A phenylalanine stands on a helix of the D-alanyl carrier protein from Bacillus mycoides, with valines and glutamates nearby. This protein is the target, and the binder is a nanobody. All structures and binding effects described here are predictions and may be mistaken.

Target sequence: MAEFKEQVLDILEEVCENDIVKENLDVQLFEEGILDSFAVVSLLVEFQERLEIEVSISDFDRDEWATPNMVIKKLEEIR

Starting nanobody: QVQLVESGGGPVEAGGSLRLSCAASGRSFEDYLVAWFRQAPGKEREFLSVLNVARGIQSIADSVKGRFTMSRDPAKITVYLQMNGLKPEDTAVYYCAAKRYRYRGGRPRLSTAVDWGQGTQVTVSS

A model of the two together, with the target as the first chain:
């Protein structure tokens, strides 16, 4: 498994304090109440600090970033 | 848990400036991520800005970029939101919110617990 994918999943698990993001990479982050607005902000801060990837809040679409797999894919496209 | 108090709101004419303050009863924000949100009547709460207080790294929402900026005092007890070029559309209750980093036995970890202030009203007249 790529180191990048593992780093993204670690960040998601830490911000959400929920192991489900590593157990089900297709879990619906917003529909299941795993992410709220401040959690999203926290994620974007961590992505910048730990991965050196800047994502503005306006680019973080709840439908396009809805699952751990989708988050990984989006970050890989931006890298 | 920390109690947050916002201040500095009030009436202001369009084009004016305000500086909002967020304080935690004399406690340092050194280990905190602090954010500002606002909520206008009948609208959803809107993210404005966030600051990693220890590192001084901030992110500003595109809707207010260039007009709003965050800062902190040297002792890191107070976090500020400087608002310039205010418009009637900026009328809202402004909230600060904070999450604490926990530095135990490894890399820092951000708590999911959020401390919210009660809000301060900003009213921008045309």
């Amino acid at each position: 498994m790529a180191e990048f994918k593992e780093q993204v999943l670690d960040i998601l698990e830490e911000v959400c304090e929920n192991d489900i993001v590593k157990e089900n990479l297709d879990v619906q982050l917003f529909e299941e109440g795993i992410l709220d607005s401040f959690a999203v902000v926290s994620l974007l801060v961590e992505f910048q600090e730990r991965l050196e990837i800047e994502v503005s809040i306006s680019d973080f679409d709840r439908d396009e970033w809805a699952t751990p797999n989708m988050v990984i894919k989006k970050l890989e496209e931006i890298r | 848990q920390v109690q947050l108090v916002e201040s500095g709101g009030g009436p202001v004419e369009a084009g004016g400036s305000l500086r909002l303050s967020c304080a935690a009863s004399g406690r340092s924000f050194e280990d905190y991520l602090v954010a500002w949100f606002r909520q206008a009547p009948g609208k959803e709460r809107e993210f404005l800005s966030v600051l990693n207080v220890a590192r001084g790294i901030q992110s500003i929402a595109d809707s207010v970029k260039g007009r709003f900026t965050m800062s902190r005092d040297p002792a890191k007890i107070t976090v500020y939101l400087q608002m310039n070029g205010l418009k009637p559309e900026d009328t809202a209750v402004y909230y600060c919110a904070a999450k604490r980093y926990r530095y135990r036995g490894g890399r820092p970890r951000l708590s999911t617990a959020v401390d919210w202030g009660q809000g301060t009203q900003v009213t921008v007249s045309s």

Numbering runs sequentially along each chain, with no antibody scheme. The target's phenylalanine, F38, meets binder residues A35, F37, A97, K99 and V114. Beside it, target V41 and V45 touch binder V50, while target E14, E17, E46 and E49 find polar partners in CDR2 and CDR3. Every change is in the binder, and each mutant is built on the current lead and compared with it.

The first mutant combines L33V and R107I. In CDR1, L33 rests against target V45; in CDR3, R107 forms salt bridges with target E14 and E46 and lies against R50. Under these changes, the interface is predicted to weaken. No reliable pose emerges, so neither the shorter side chain nor the lost charge can be singled out.

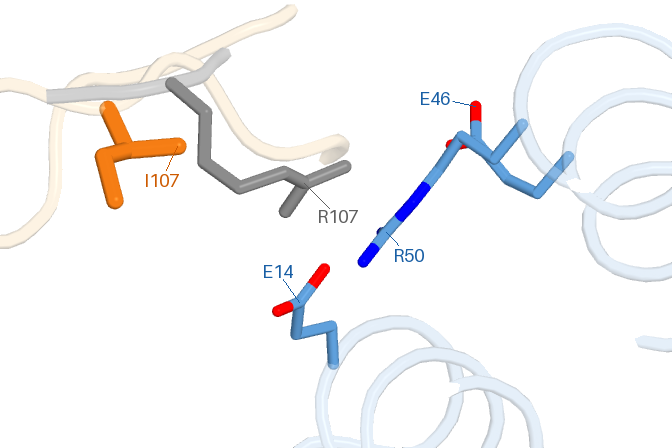
R107I, overlaid on the earlier pose near target E14, E46 and R50, with the old side chain gray, the new one orange and target residues blue. Each close-up shows one of several predicted models, with close polar atoms joined by dashes; some don't hold up in repeat predictions, and the text doesn't count them.

Q58R replaces a CDR2 glutamine that has no consistent contact. The change is expected to make the nanobody bind better, and this mutant becomes the lead. The arginine only grazes target V45, Q48 and E49, while binder W116 gains contact with F38. Positive charge near an acidic surface may help.

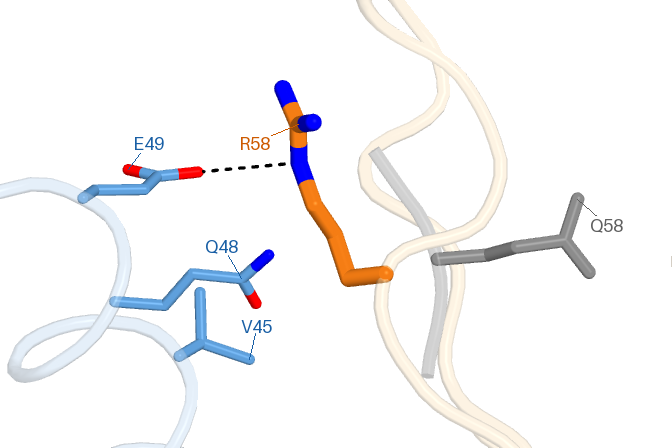
Q58R beside target V45, Q48 and E49.

K99R alters a CDR3 lysine that lies against target F38 and hydrogen-bonds to S42. With it, the nanobody is predicted to bind less avidly, and its placement is uncertain. The charge is preserved, so the broader tip of arginine may fit poorly here.

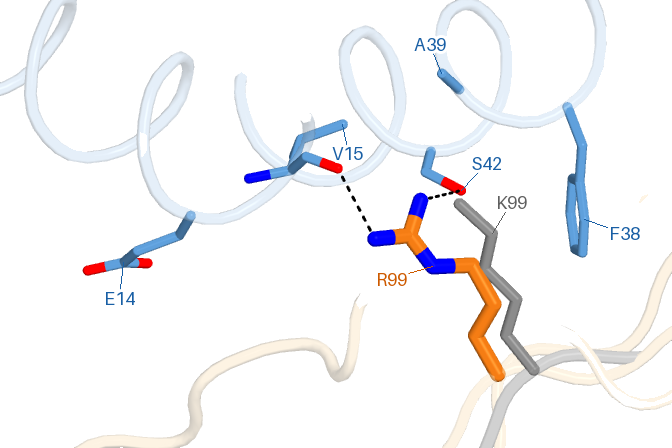
K99R among target E14, V15, F38, A39 and S42.

L33M exchanges the leucine touching target V45. Modelled with the target, this mutant seems a weaker binder and has no dependable pose. Methionine is also hydrophobic, which suggests that the branched shape of leucine matters.

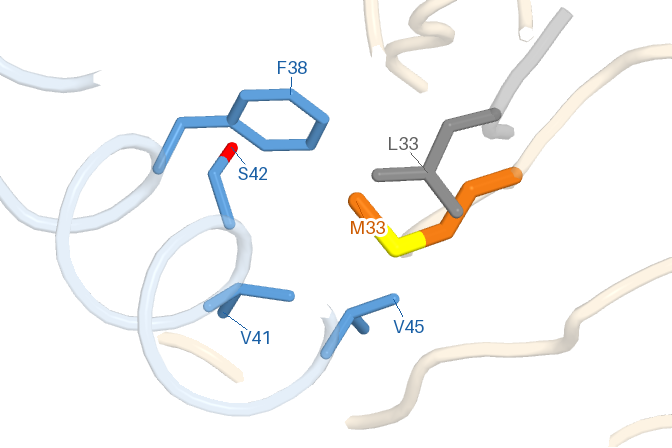
L33M near target F38, V41, S42 and V45.

Next come R55L and T112G together. In the current lead, R55 of CDR2 has no stable partner, while T112 of CDR3 touches and hydrogen-bonds to target E17. Against that baseline, the pair lowers predicted affinity. L55 brushes target E49, and G112 holds E17 through its backbone. Binder L33 and L110 gain packing, but K99 loses target S42 and W116 loses F38. Either change could be responsible.

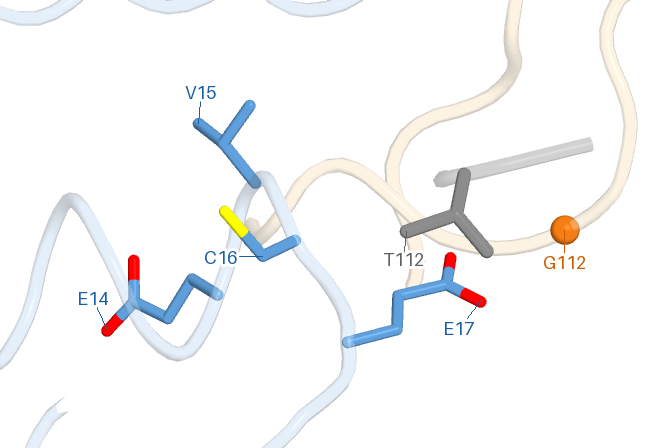
T112G beside target E14, V15, C16 and E17.

Y101L replaces a CDR3 tyrosine in light contact with target V45, E46 and E49. The computed interface becomes much weaker, and no trustworthy pose is found. Leucine has neither the ring nor the hydroxyl that bonded to E46 in the starting design, so a faint contact may conceal a real requirement.

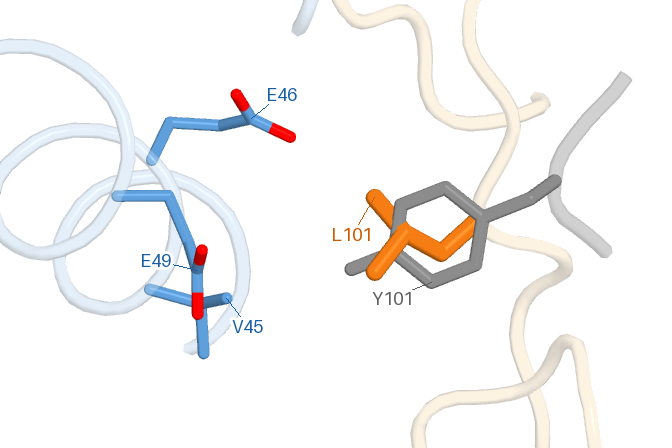
Y101L near target V45, E46 and E49.

T112Y puts a large ring in place of the threonine bonded to target E17. The prediction is that the nanobody binds about as before, and the lead stays. Y112 lies against target C16 and E17 with a backbone hydrogen bond to the latter, and binder Y101 bonds to E46. The added contacts bring no evident benefit.

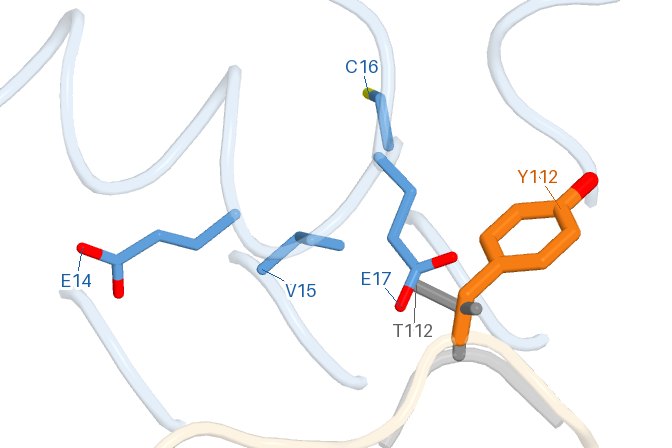
T112Y beside target E14, V15, C16 and E17.

N52R changes a CDR2 asparagine that hydrogen-bonds to target E49. In the model, the nanobody binds more avidly, and the change is carried forward. R52 lies along E49 and forms a salt bridge with it. A charged partner probably suits this glutamate better than a neutral amide does.

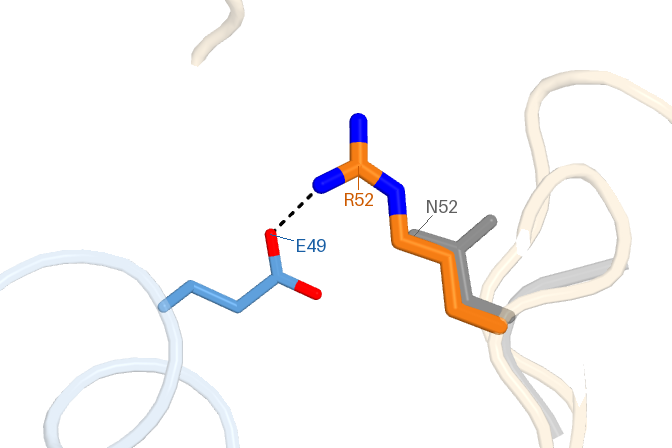
N52R facing target E49.

R58Q and R107P remove two arginines. R58 now forms a salt bridge with target E49, while R107 pairs with E14 and lies against the like-charged R50. The modelled mutant appears to be a weaker binder. Neither replacement keeps a lasting contact, binder R52 also lets go of E49, and binder R109 comes close to target R50. The loss of charge pairing is a plausible cause, though proline may also distort the loop.

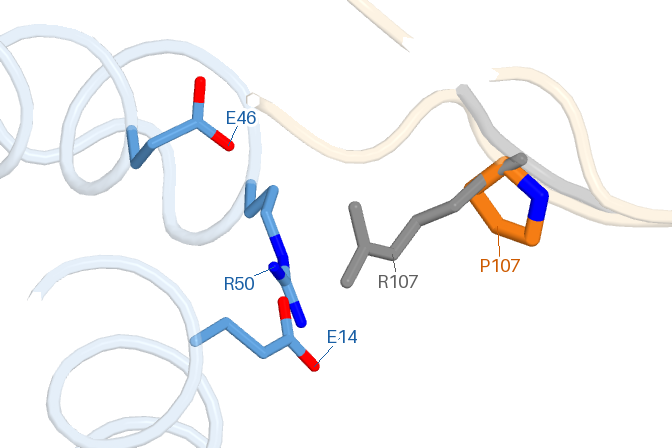
R107P near target E14, E46 and R50.

R58S with T112D alters the arginine paired with target E49 and the threonine bonded to E17. Relative to the current lead, predicted affinity falls sharply. S58 finds no partner, and D112 keeps a backbone bond to E17 but sets a negative charge beside it. Binder K99 also loses target S42. Repulsion may contribute, although its effect cannot be separated from that of R58S.

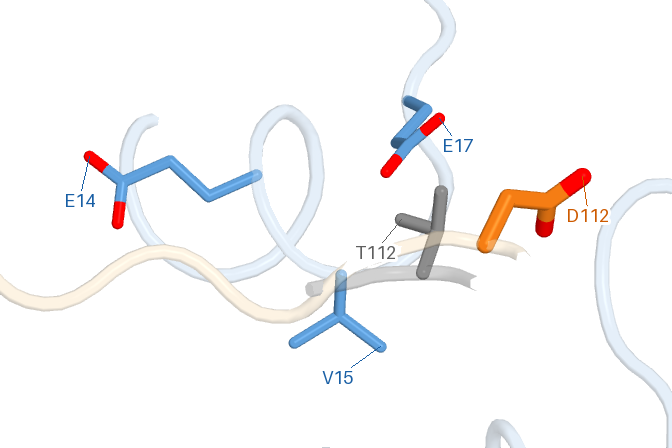
T112D beside target E14, V15 and E17.

T112G is now made alone, removing the side chain that touches target E17. The interface is predicted to strengthen, and this mutant takes the lead. The backbone bond remains, binder K99 trades target S42 for a salt bridge with E17, and binder L33 adds contacts with F38 and S42. Glycine may let the loop settle so that the lysine reaches E17. Its earlier showing could reflect the accompanying R55L or the absence of R52.

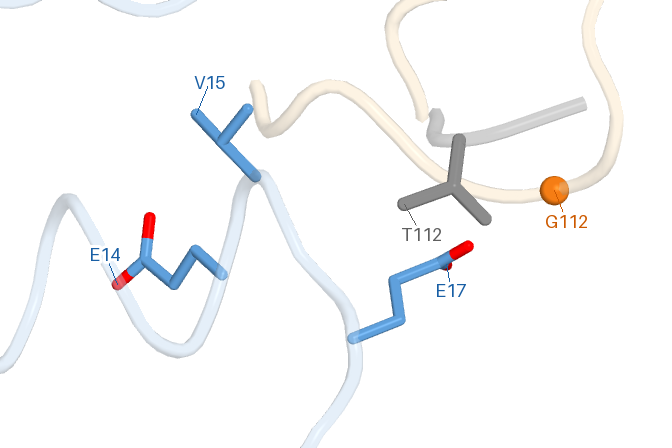
T112G near target E14, V15 and E17.

V50I and A97M enlarge two hydrophobic residues: V50 of CDR2, against target V41 and V45, and A97 of CDR3, against F38. Together they are expected to make binding far worse. Both keep the same partners, so the contacts do not explain the loss. One or both may crowd an already close fit.

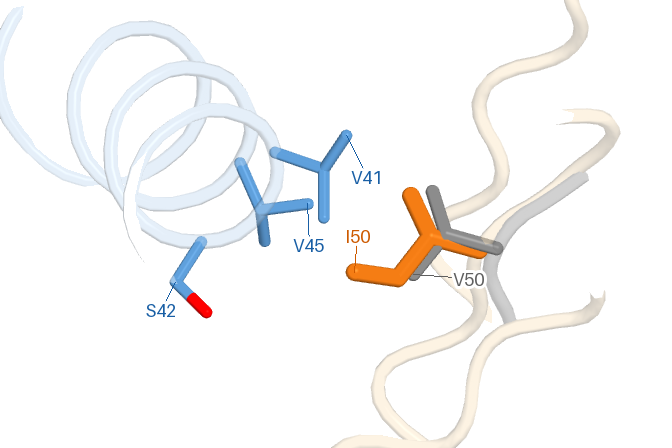
V50I against target V41, S42 and V45.

R58Q, on its own, restores glutamine where arginine touches target V45 and pairs with E49. This nanobody is predicted to bind much as before, and the lead keeps R58. Q58 just skims target Q48, while binder Y101 bonds to E46. With R52 available to E49, the arginine at 58 may matter less than it once did. This hints that R107P and T112D were the costlier halves of their pairs, although the background has since changed.

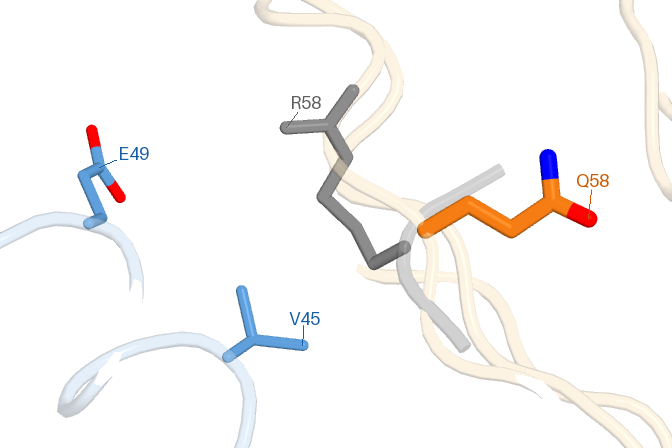
R58Q near target V45 and E49.

Y101H and R109F both fall in CDR3. Y101 lightly touches target V45, E46 and E49, and R109 lies against E14 in a salt bridge. In the modelled complex, the mutant looks a weaker binder. H101 has no sustained contact and F109 hardly reaches E14, though binder R52 gains a salt bridge with E46. Both replacements engage the glutamates less, so either may be at fault.

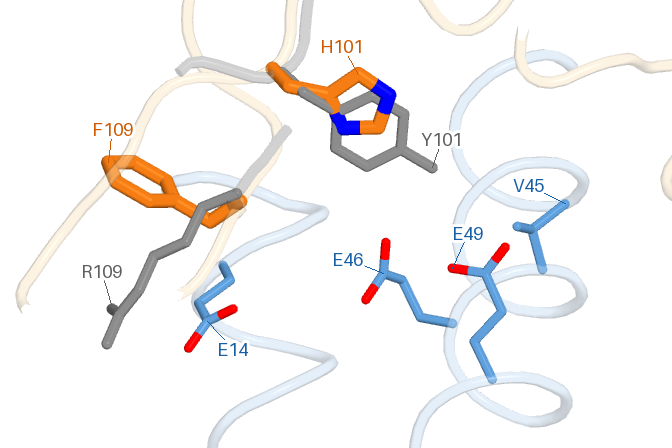
R109F and Y101H with target E14, V45, E46 and E49.

G112Q adds a side chain to the glycine whose backbone bonds to target E17. Computed affinity drops far below that of the current lead. Q112 keeps the bond and packs against E17, but binder K99 abandons E17 and returns to S42. Since tyrosine did about as well as threonine, size alone is an unlikely explanation. Of the residues tried at 112, only glycine is seen with the K99 salt bridge.

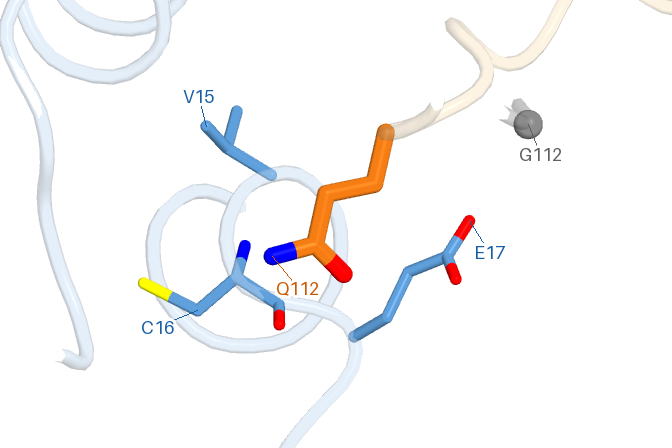
G112Q near target V15, C16 and E17, with the old binder overlaid on the new pose.

L110Y enlarges a CDR3 leucine that makes glancing contact with target E14, S42 and E46. The predicted interface becomes weaker. Y110 packs against target V15 and S42 and hydrogen-bonds to E46, but binder R109 loses E14 and G112 loses E17. The ring seems to win its contacts by displacing its neighbors.

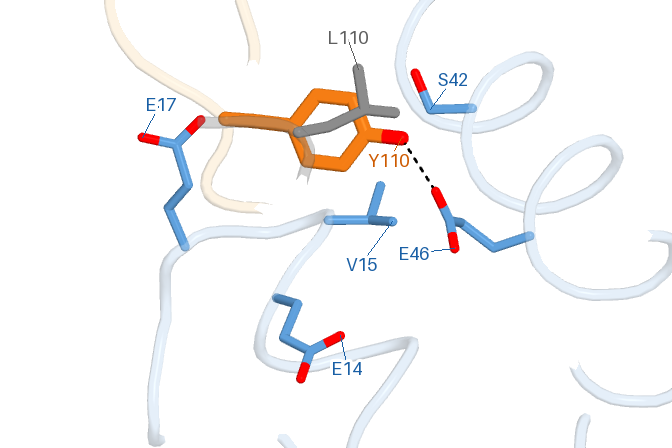
L110Y among target E14, V15, E17, S42 and E46.

V34I and R109K are both conservative. V34 in CDR1 makes no regular contact, whereas R109 touches and pairs with target E14. The changes are predicted to improve binding, and both enter the lead. I34 still has no target partner, and K109 touches E14 without the salt bridge. Elsewhere, binder R58 gains a backbone hydrogen bond with target Q48, Y101 bonds to E46, and R107 packs against R50. Small loop adjustments may explain the gain, but neither change can be credited alone.

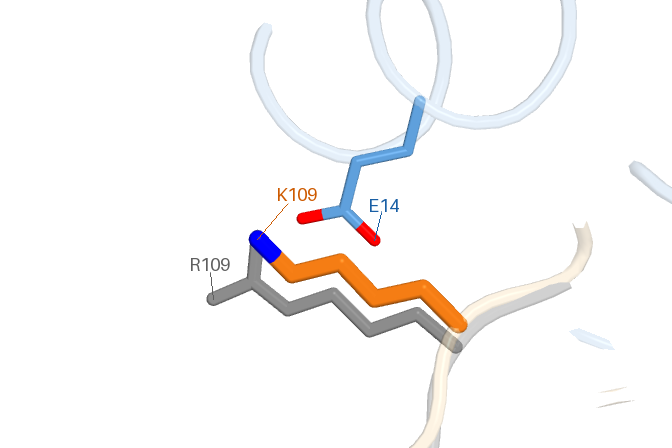
R109K beside target E14.

S111D and V114T alter a CDR3 serine that brushes target E17 and a valine that lies against F38. The model suggests less avid binding. D111 brings negative charge close to E17, while T114 still meets F38 but with a more polar side chain. Either mismatch could account for the result.

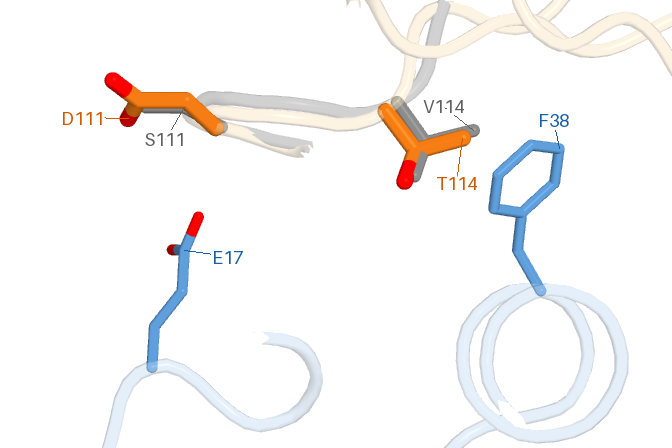
V114T and S111D with target F38 and E17.

Y101K replaces the tyrosine now hydrogen-bonded to target E46. As modelled, the mutant seems a far weaker binder. K101 forms a salt bridge with E46 but approaches the positive target R50, while binder R107 loses R50 and L110 loses S42. Taken with the leucine and histidine mutants, this suggests that the combination of ring and hydroxyl suits the position better than charge or hydrophobicity alone.

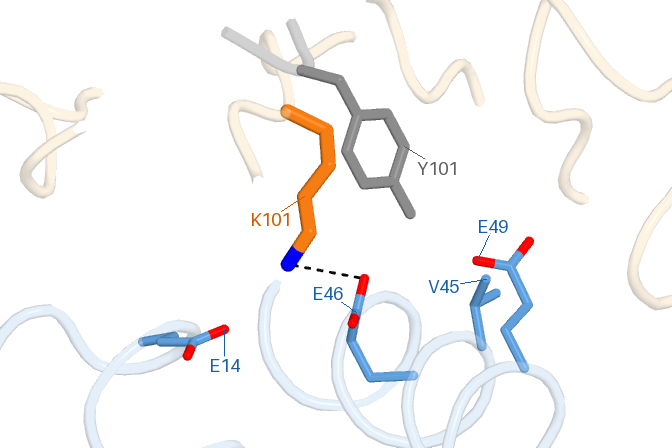
Y101K near target E14, V45, E46 and E49.

The best design carries V34I, N52R, Q58R, R109K and T112G. It is predicted to bind far better than the starting nanobody, with a confidently modelled interface.

Final nanobody: QVQLVESGGGPVEAGGSLRLSCAASGRSFEDYLIAWFRQAPGKEREFLSVLRVARGIRSIADSVKGRFTMSRDPAKITVYLQMNGLKPEDTAVYYCAAKRYRYRGGRPKLSGAVDWGQGTQVTVSS

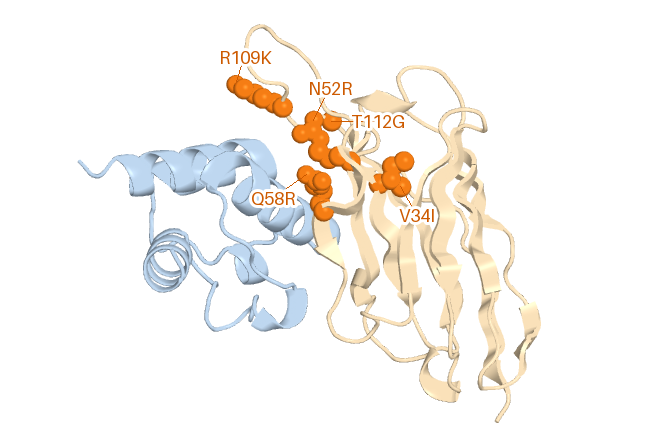
The final complex, with the target pale blue, the binder pale orange and the changed side chains as orange spheres.

The predictions favor a closely fitted hydrophobic center over target F38, V41 and V45, supplied by binder L33, F37, F47, V50, A97 and V114. Around it they favor positive partners for the target's glutamates: R52 for E49, supported by R55 and the less essential R58; K99 for E17; and R107 for E14 and E46. Position 101 does best as a tyrosine facing E46, and position 112 as a glycine that bonds to E17 through its backbone. The predictions discourage acidic side chains near target E17, extra bulk in the center or at binder position 110, and even similar-looking replacements for L33 and K99. A new contact is of doubtful value on this target when it costs the neighboring residues theirs.